User: The target is a DUF2187 domain-containing protein from Lactobacillaceae.

Target sequence: MAKTDEEQAAKYHVGDVLLAPAYGNLEKPFTGKVEKVYDNALLVEIIENDPADQPAVNEMNHRGVVRMADVEVIQEAPAEKE

Starting nanobody, numbered sequentially like the target: QVQLVESGGGLVQAGGSLRLSCTASGRTDGIALIAWFRQAPGKERDRVSAITISGGITWYHDSVKGRFTISRDNAKNTVYLQMNSLKPEDTAVYYCAAKEWNPSTKTLSYRYWGQGTQVTVSS

The predicted pose of the binder on its target:
């Protein structure tokens, strides 16, 4: 049974840094920083990419939309205290 | 194919230190990230720490922050986990795993796993 969209969205926060697979004109995975959390997807700023992908990243204005199922958090945003 | 070999586990007293190594061999150019997982008896396997191959971005589970340090030596295709201030609750089998980029399917997955190395912390 797949997890609910609410449970998936609760795992991710704005500011999280994640490893994401290539898509579109990208050839290699990239590192993204979460700007928005949707039901099953994340809008990310591309903050590290393979040099071969730089022209494609520039065309994308350093922004991508990635599926939650495909990414891994590699640095969590600082937790907000009470 | 990629082979991962862990070493450095053992028995240590609480407060002690161990350094785990995970050496990758074979066709490693598709590896995007190396992570350490651990599994204690009766528990699920949990991600402990990870490091990206590009950029060297590190992640730590809250239970190990400030005590464990992950690092890499790209020339040796080796990732280290320095474990300090060990506690009995750190006792587990530790596994390294490699997240591979598959350009044909355009997916990332933990395809390769080491055999595991036992870490036992006595009180």
């Amino acid at each position: 049974m797949a997890k609910t969209d609410e449970e998936q969205a609760a795992k991710y926060h704005v500011g999280d840094v994640l490893l994401a697979p290539a898509y579109g004109n990208l050839e290699k995975p990239f590192t993204g920083k979460v700007e928005k959390v949707y039901d099953n997807a994340l809008l990310v700023e591309i903050i590290e990419n393979d040099p071969a992908d730089q022209p494609a990243v520039n065309e994308m204005n350093h922004r991508g939309v990635v599926r939650m199922a495909d990414v891994e958090v590699i640095q969590e945003a600082p937790a907000e205290k009470e | 194919q990629v082979q991962l070999v862990e070493s450095g586990g053992g028995l240590v007293q609480a407060g002690g230190s161990l350094r785990l190594s995970c050496t990758a061999s074979g066709r490693t150019d598709g590896i995007a990230l190396i992570a350490w997982f651990r599994q204690a008896p009766g528990k699920e396997r949990d991600r402990v720490s990870a490091i990206t191959i590009s950029g060297g971005i590190t992640w730590y589970h809250d239970s190990v922050k400030g005590r464990f340090t992950i690092s890499r030596d790209n020339a040796k295709n080796t990732v280290y986990l320095q474990m300090n201030s060990l506690k009995p609750e750190d006792t587990a089998v530790y596994y390294c795993a490699a997240k591979e980029w598959n350009p044909s399917t355009k997916t990332l997955s933990y395809r390769y796993w080491g055999q595991g190395t036992q870490v036992t912390v006595s009180s």

Expert: All structures and binding outcomes here are computed predictions, not measurements.

User: The first mutant has aspartate in place of Thr52, proline in place of Gly55 and arginine in place of Lys99. On the target, Thr52 rests against Ile74, Gly55 grazes Glu48, and Lys99 forms a salt bridge with Glu72. Is it stickier?

Expert: No, it's predicted to be less sticky, with no reliable pose. Arginine keeps the charge, so the trouble may be aspartate beside a greasy patch or proline constraining CDR2. The starting design remains the template.

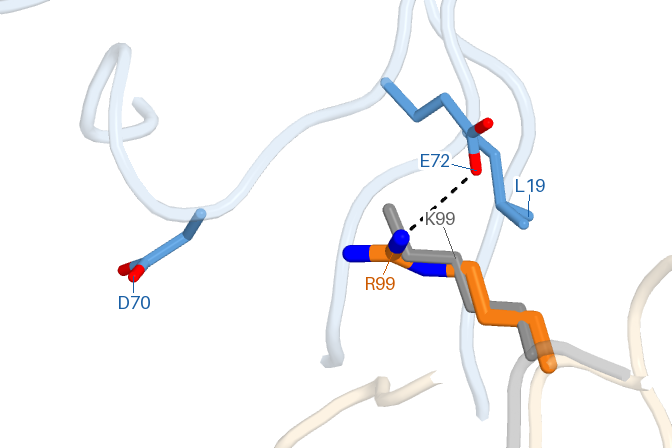
Arginine in place of Lys99 near target Leu19, Asp70 and Glu72, with the old side chain gray, the new orange and target residues blue. The close-ups each come from a single predicted structure, whose polar contacts are dashed; some don't hold up in repeat predictions, and the text doesn't count them.

User: What happens with asparagine in place of Gly30, tyrosine in place of Lys99 and arginine in place of Lys106? Gly30 has no lasting contact, Lys99 pairs with target Glu72, and Lys106 brushes the target loop from Pro21 to Leu26.

Expert: Predicted binding goes up, and this becomes the template. Tyr99 gives up the salt bridge but lies against target Leu19 and Glu72. Arg106, in CDR3, meets target Ala22 and hydrogen-bonds to Leu26's backbone. Either could explain the gain, while Asn30 finds no steady partner.

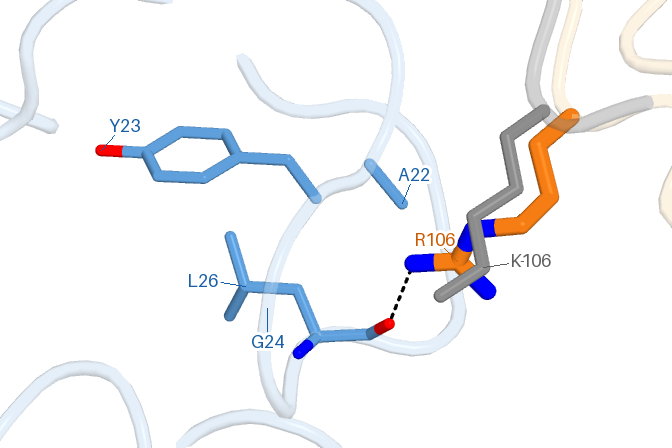
Arginine in place of Lys106, with target Ala22, Tyr23, Gly24 and Leu26.

User: Is binding worse or better with tryptophan in place of Tyr99, glutamine in place of Leu108 and glycine in place of Tyr110? On the target, Tyr99 touches Leu19 and Glu72, Leu108 touches Ala20, Pro21 and Pro29, and Tyr110 hydrogen-bonds to Glu72.

Expert: Far worse in the prediction, which finds no convincing placement. Glycine cannot supply that side-chain hydrogen bond, and glutamine probably suits the nonpolar patch poorly.

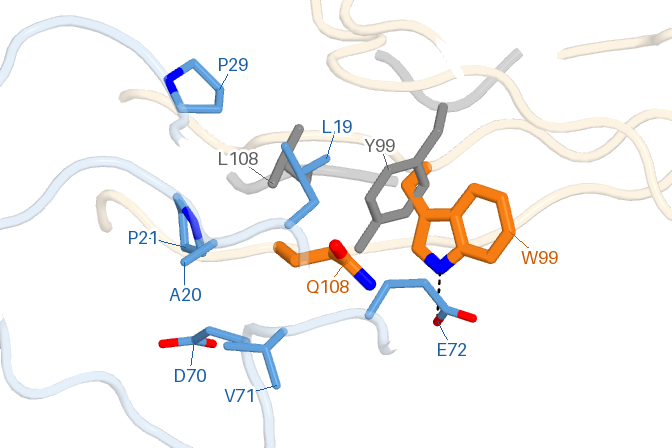
Glutamine in place of Leu108 and tryptophan in place of Tyr99, with target Leu19, Pro21 and Glu72.

User: Is a mutant with serine in place of Ala32, tyrosine in place of Arg106 and phenylalanine in place of Leu108 worth pursuing? Ala32 skims target Leu19, Arg106 holds the target's Leu26 backbone, and Leu108 sits by its two prolines.

Expert: No, it's expected to bind worse, and its pose is uncertain. Losing arginine's backbone hydrogen bond is one possible cause.

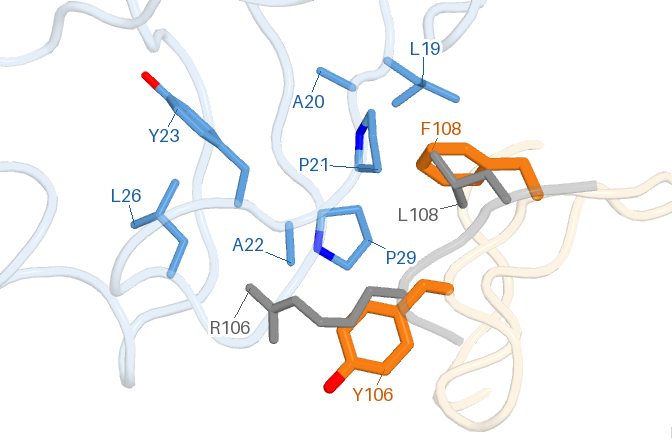
Phenylalanine in place of Leu108 and tyrosine in place of Arg106, with target Pro21, Ala22 and Leu26.

User: Does it get stickier with leucine in place of both Gly55 and Ile57, and tyrosine in place of Leu108? Gly55 has no regular partner, Ile57 contacts target Ile74 and Gln75, and Leu108 covers the proline patch.

Expert: No, it's modelled as far less sticky, with no clear docking position. Tyrosine may be too long or polar for that patch, though the CDR2 edits could also matter.

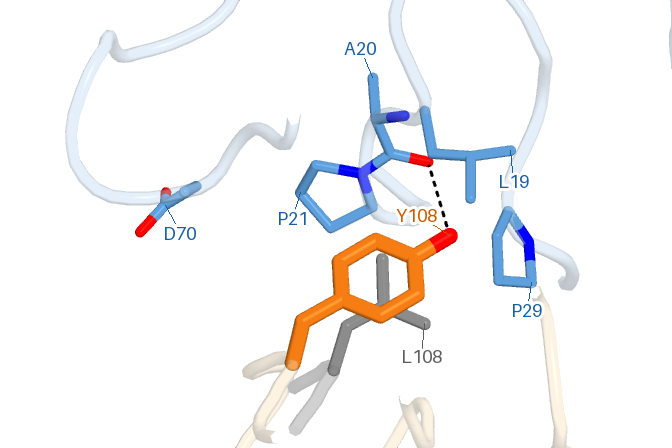
Tyrosine in place of Leu108, with target Ala20, Pro21 and Pro29.

User: What about serine in place of Gly55 and phenylalanine in place of both Tyr99 and Leu108? Gly55 is free of steady contacts, Tyr99 spans target Leu19 and Glu72, and Leu108 meets the prolines.

Expert: Binding likely goes down, and the pose is unresolved. Position 99 loses a hydroxyl that may suit the neighboring target glutamate, but the edits can't be separated.

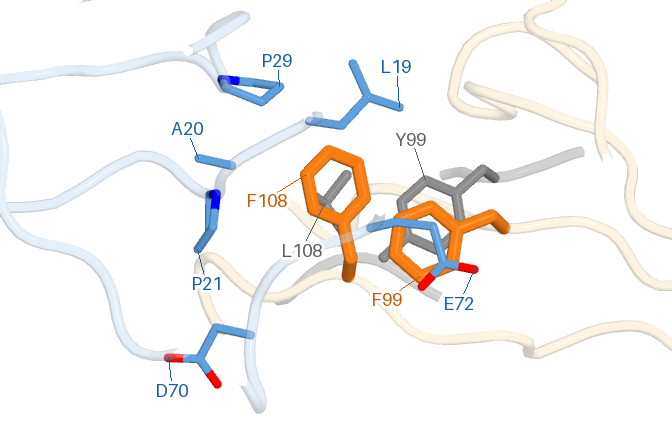
Phenylalanine in place of Leu108 and Tyr99, with target Leu19, Pro21 and Glu72.

User: Is it worse or better with tyrosine in place of Trp101 and aspartate in place of Tyr110? Trp101 lies over target Pro21, Ala22 and Pro29, and Tyr110 bonds to target Glu72.

Expert: Worse, by prediction, with no dependable pose. Aspartate would likely repel the glutamate, and tyrosine offers the prolines less ring surface.

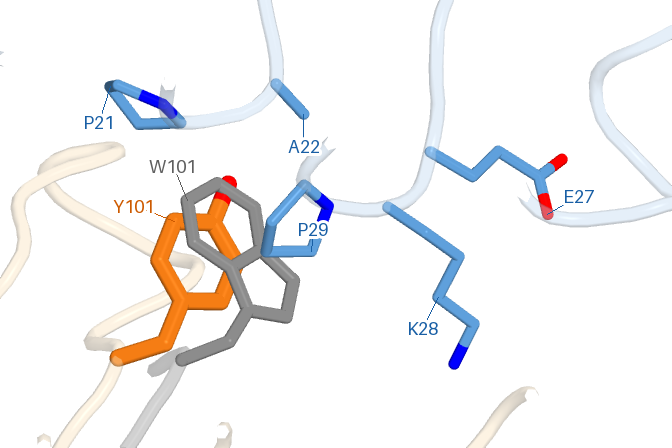
Tyrosine in place of Trp101, with target Pro21, Ala22 and Pro29.

User: Is it worth pursuing aspartate in place of Leu33, leucine in place of Ile57 and asparagine in place of Tyr110? On the target, Leu33 touches Leu19 and Ile74, Ile57 touches Ile74 and Gln75, and Tyr110 touches Glu72.

Expert: No, computed binding is far worse and no pose stands out. Burying a charge between two hydrophobic target residues is probably costly, and asparagine may fall short of the glutamate.

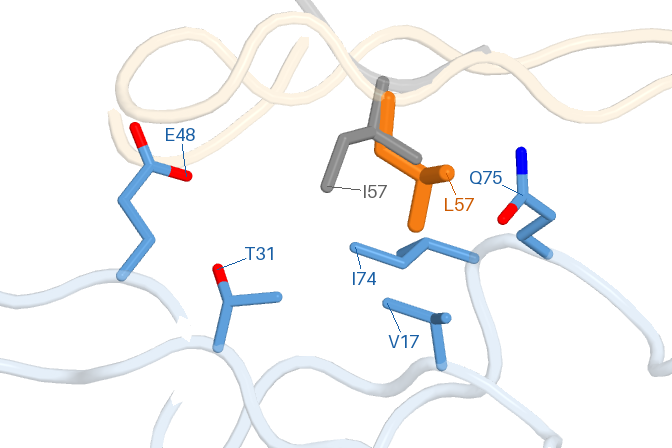
Leucine in place of Ile57, laid onto the template's pose, with target Ile74 and Gln75.

User: Do isoleucine in place of Thr52 and valine in place of Trp101 make it stickier? Thr52 leans on target Ile74, and Trp101 on the target's prolines and Ala22.

Expert: No, it should be far less sticky, and its placement is unclear. Valine is probably too small to cover what tryptophan does.

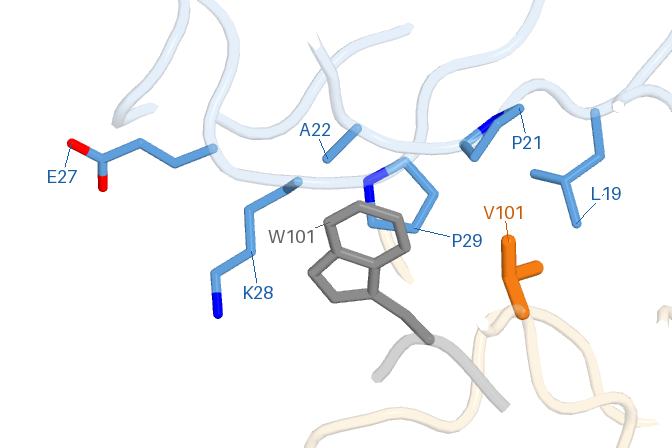
Valine in place of Trp101, with target Pro21, Ala22 and Pro29.

User: What happens with valine in place of both Thr52 and Trp59, and isoleucine in place of Thr58? Thr52 and Trp59 press on target Ile74, which Thr58 only brushes.

Expert: Binding likely stays put, so the template stands. Val59 meets target Ile74 and Gln75, Val52 makes only glancing contacts, and Ile58 has no steady partner. The binder's Ile57 loses target Ile74, while its framework Arg47 picks that residue up. These shifts may cancel, suggesting that position 59 needs no large ring.

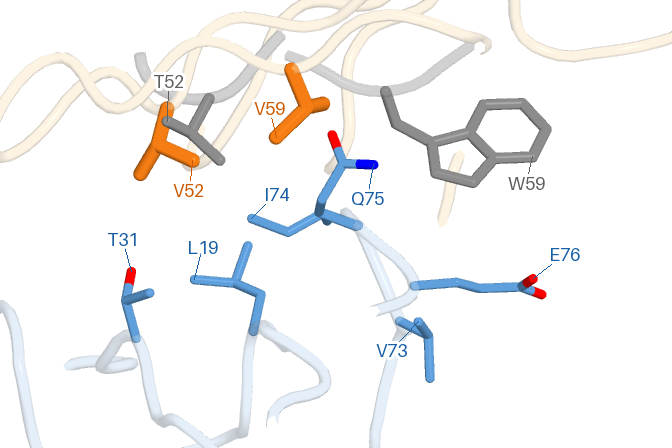
Valine in place of Trp59 and Thr52, with target Leu19, Ile74 and Gln75.

User: Is binding worse or better with lysine in place of Arg106 and tyrosine in place of Leu108? Arg106 contacts target Ala22 and the Leu26 backbone, and Leu108 contacts target Ala20 and the prolines.

Expert: It's predicted to be worse, without a trustworthy pose. Lysine may hold the backbone less well than arginine's guanidinium group, or tyrosine may fit poorly.

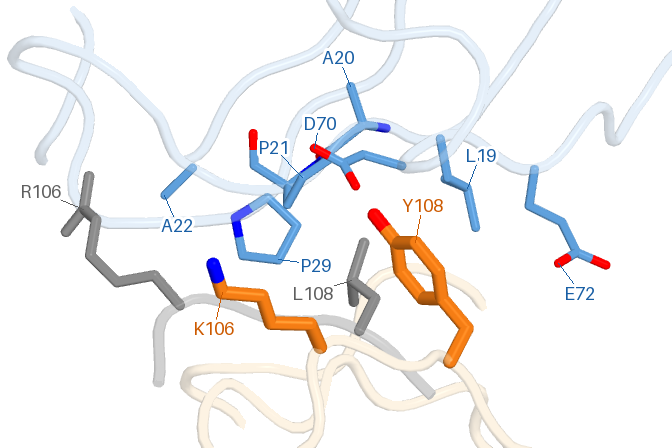
Tyrosine in place of Leu108 and lysine in place of Arg106, with target Pro21, Ala22 and Pro29.

User: Is phenylalanine in place of both Leu33 and Leu108 worth pursuing? Leu33, in CDR1, touches target Leu19 and Ile74, and Leu108 lies on the proline patch.

Expert: Yes, it's predicted to bind better and becomes the template. The binder shifts so that both rings meet target Leu19, with Phe108 also on Ala20 and Pro21. Binder Asp29 gains a salt bridge to target Lys28, and CDR2 hydrogen-bonds to target Glu48, while binder Arg47 releases target Glu72 and Val73. Phe108 also appears in weaker mutants, so its effect probably depends on its companions.

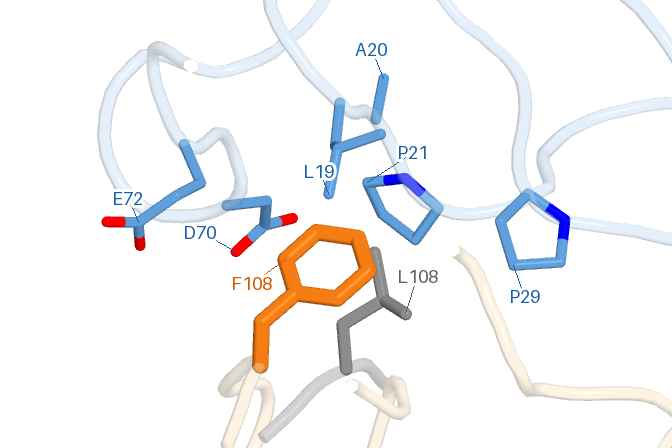
Phenylalanine in place of Leu108, with target Leu19, Ala20 and Pro21.

User: Is it stickier with methionine in place of Ile57, histidine in place of Tyr99 and tyrosine in place of Trp101? On the target, Ile57 now touches Thr31 and Glu48, Tyr99 touches Leu19 and hydrogen-bonds to Glu72, and Trp101 touches Pro21 and Asp70.

Expert: No, the prediction is far less sticky, with no settled pose. Smaller rings at 99 and 101 may weaken both CDR3 contacts.

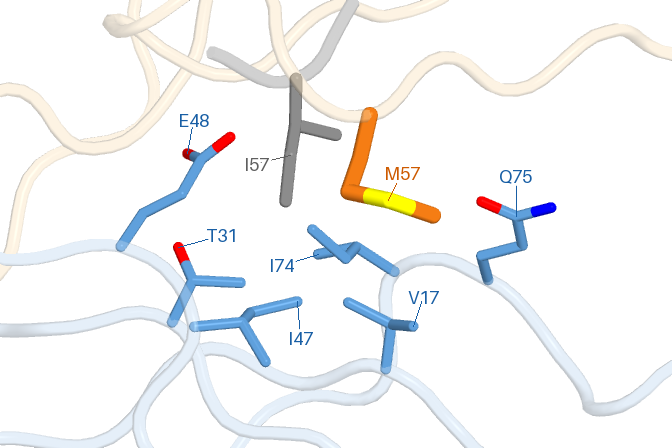
Methionine in place of Ile57, with target Thr31, Glu48 and Ile74.

User: What happens with arginine in place of both Thr52 and Ser54, and phenylalanine in place of Trp101? Thr52 and Ser54 hydrogen-bond to target Glu48, and Trp101 rests on target Pro21 and Asp70.

Expert: Binding likely drops sharply, and the complex is poorly defined. Despite their complementary charge, the arginines may be too long for those close hydrogen bonds. Losing tryptophan could contribute too.

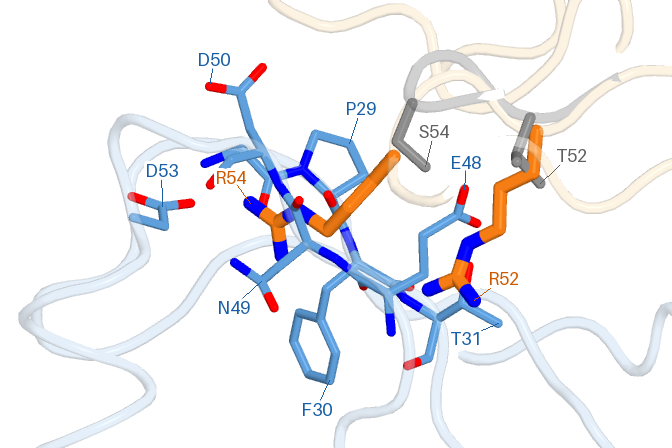
Arginine in place of Thr52 and Ser54, laid onto the template's pose, with target Glu48, Asp50 and Asp53.

User: Is it worse or better with glutamate in place of Ala32, lysine in place of Tyr99 and leucine in place of Phe108? All three old residues touch target Leu19, with Tyr99 also bonding to Glu72 and Phe108 reaching Ala20 and Pro21.

Expert: Far worse, as modelled. The pose shifts, with Glu32 and Leu108 reaching target Pro29, and binder Lys99 and Arg47 forming salt bridges with target Glu72. The links to target Lys28 and Glu48 give way. The new bridges apparently don't make up for that, perhaps because a charge sits against proline and tyrosine's packing is gone.

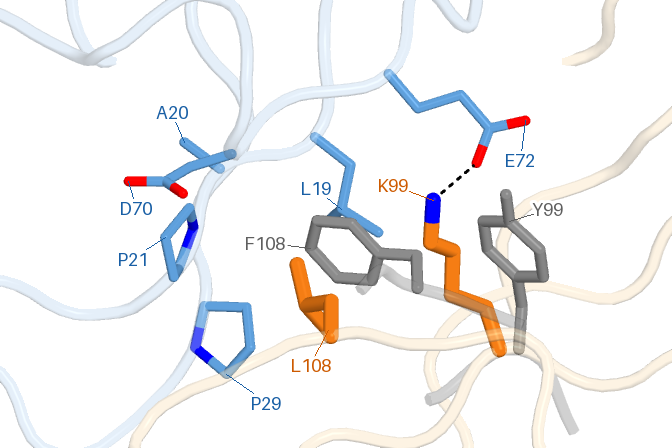
Leucine in place of Phe108 and lysine in place of Tyr99, with target Leu19, Pro29 and Glu72.

User: Is it worth pursuing isoleucine in place of Asp29, leucine in place of Asn30 and tyrosine in place of Trp101? On the target, Asp29 pairs with Lys28, Asn30 grazes Pro29, and Trp101 meets Pro21 and Asp70.

Expert: No, it's expected to bind far worse, with no credible pose. Giving up both a salt bridge and the large ring is a plausible reason.

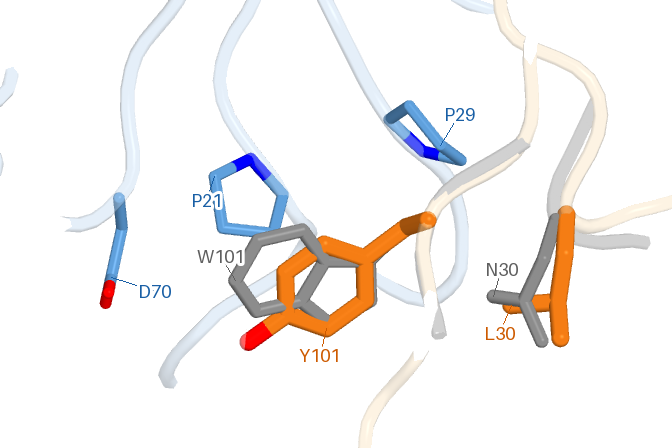
Tyrosine in place of Trp101 and leucine in place of Asn30, laid onto the template's pose, with target Pro21, Pro29 and Asp70.

User: Is it stickier with tyrosine in place of Ala32, tryptophan in place of Phe33 and leucine in place of Phe108? Each old residue contacts target Leu19, and Phe108 also covers Ala20 and Pro21.

Expert: Yes, it's predicted to be far stickier and becomes the template. The pose shifts, with Tyr32 on target Pro29, Trp33 spanning target Leu19, Glu72 and Ile74, and Leu108 reaching both prolines. Binder Arg47 regains target Glu72 and Val73, as the links to target Lys28 and Glu48 go. The CDR1 rings probably cover more nonpolar surface, though no edit is tested alone.

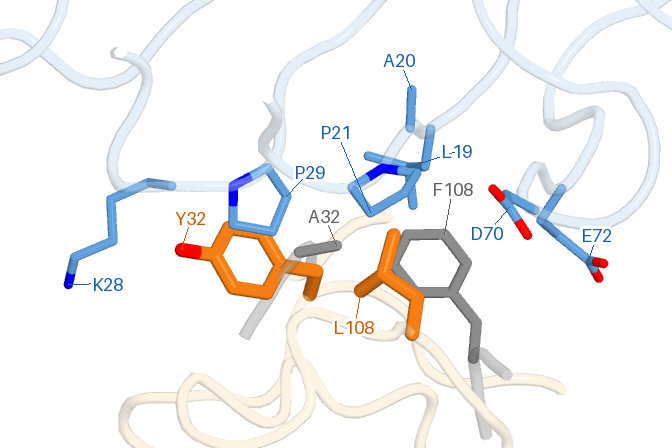
Leucine in place of Phe108 and tyrosine in place of Ala32, with target Leu19, Pro21 and Pro29.

User: What happens with phenylalanine in place of Tyr32, methionine in place of Trp33 and tryptophan in place of Ile57? On the target, Tyr32 touches Pro29, Trp33 touches Leu19, Glu72 and Ile74, and Ile57 touches Ile74.

Expert: Binding likely falls steeply, so the template stays. Phe32 keeps target Pro29, and Trp57 spreads over target Val17, Ile47, Ile74 and Gln75, but Met33 retains only target Glu72. Lost hydrophobic packing at 33 may outweigh the gains elsewhere.

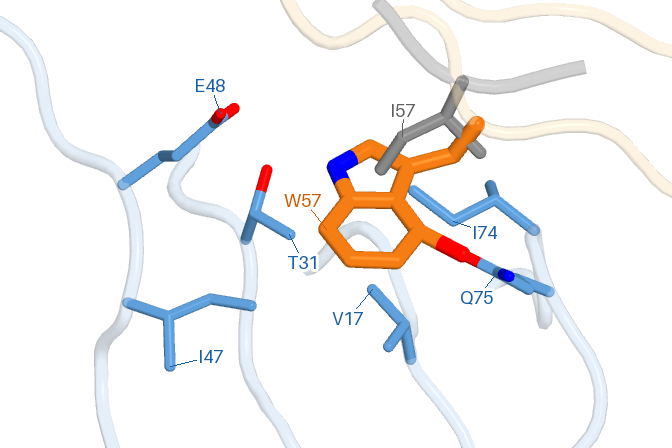
Tryptophan in place of Ile57, with target Val17, Ile47, Ile74 and Gln75.

User: Which design comes out best, and what does this target want?

Expert: The best carries Asn30, Tyr32, Trp33, Tyr99 and Arg106. It is predicted to bind far better than the start, with moderate confidence in its interface.

Final sequence: QVQLVESGGGLVQAGGSLRLSCTASGRTDNIYWIAWFRQAPGKERDRVSAITISGGITWYHDSVKGRFTISRDNAKNTVYLQMNSLKPEDTAVYYCAAYEWNPSTRTLSYRYWGQGTQVTVSS

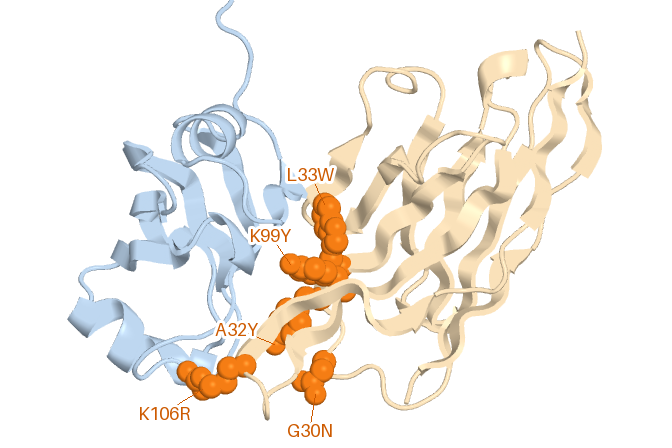
The whole final complex, target pale blue and binder pale orange, with side chains that differ from the start as orange spheres.

The predictions favor broad rings over the target's Leu19, Pro21, Pro29 and Ile74: binder Tyr32, Trp33, Tyr99 and Trp101, supported by aliphatic Leu108 and Ile57. They favor holding target Glu72 with a salt bridge from Arg47 and a hydrogen bond from Tyr110, while Arg106 bonds to the target backbone at Gly24 and Leu26. Binder position 59 appears able to take a smaller hydrophobic residue.

Because the edits come in groups, individual blame is inferred. Still, the predictions argue against replacing Trp101 or Tyr110, placing acids at binder positions 32, 33 or 52, and using glutamine or tyrosine at 108.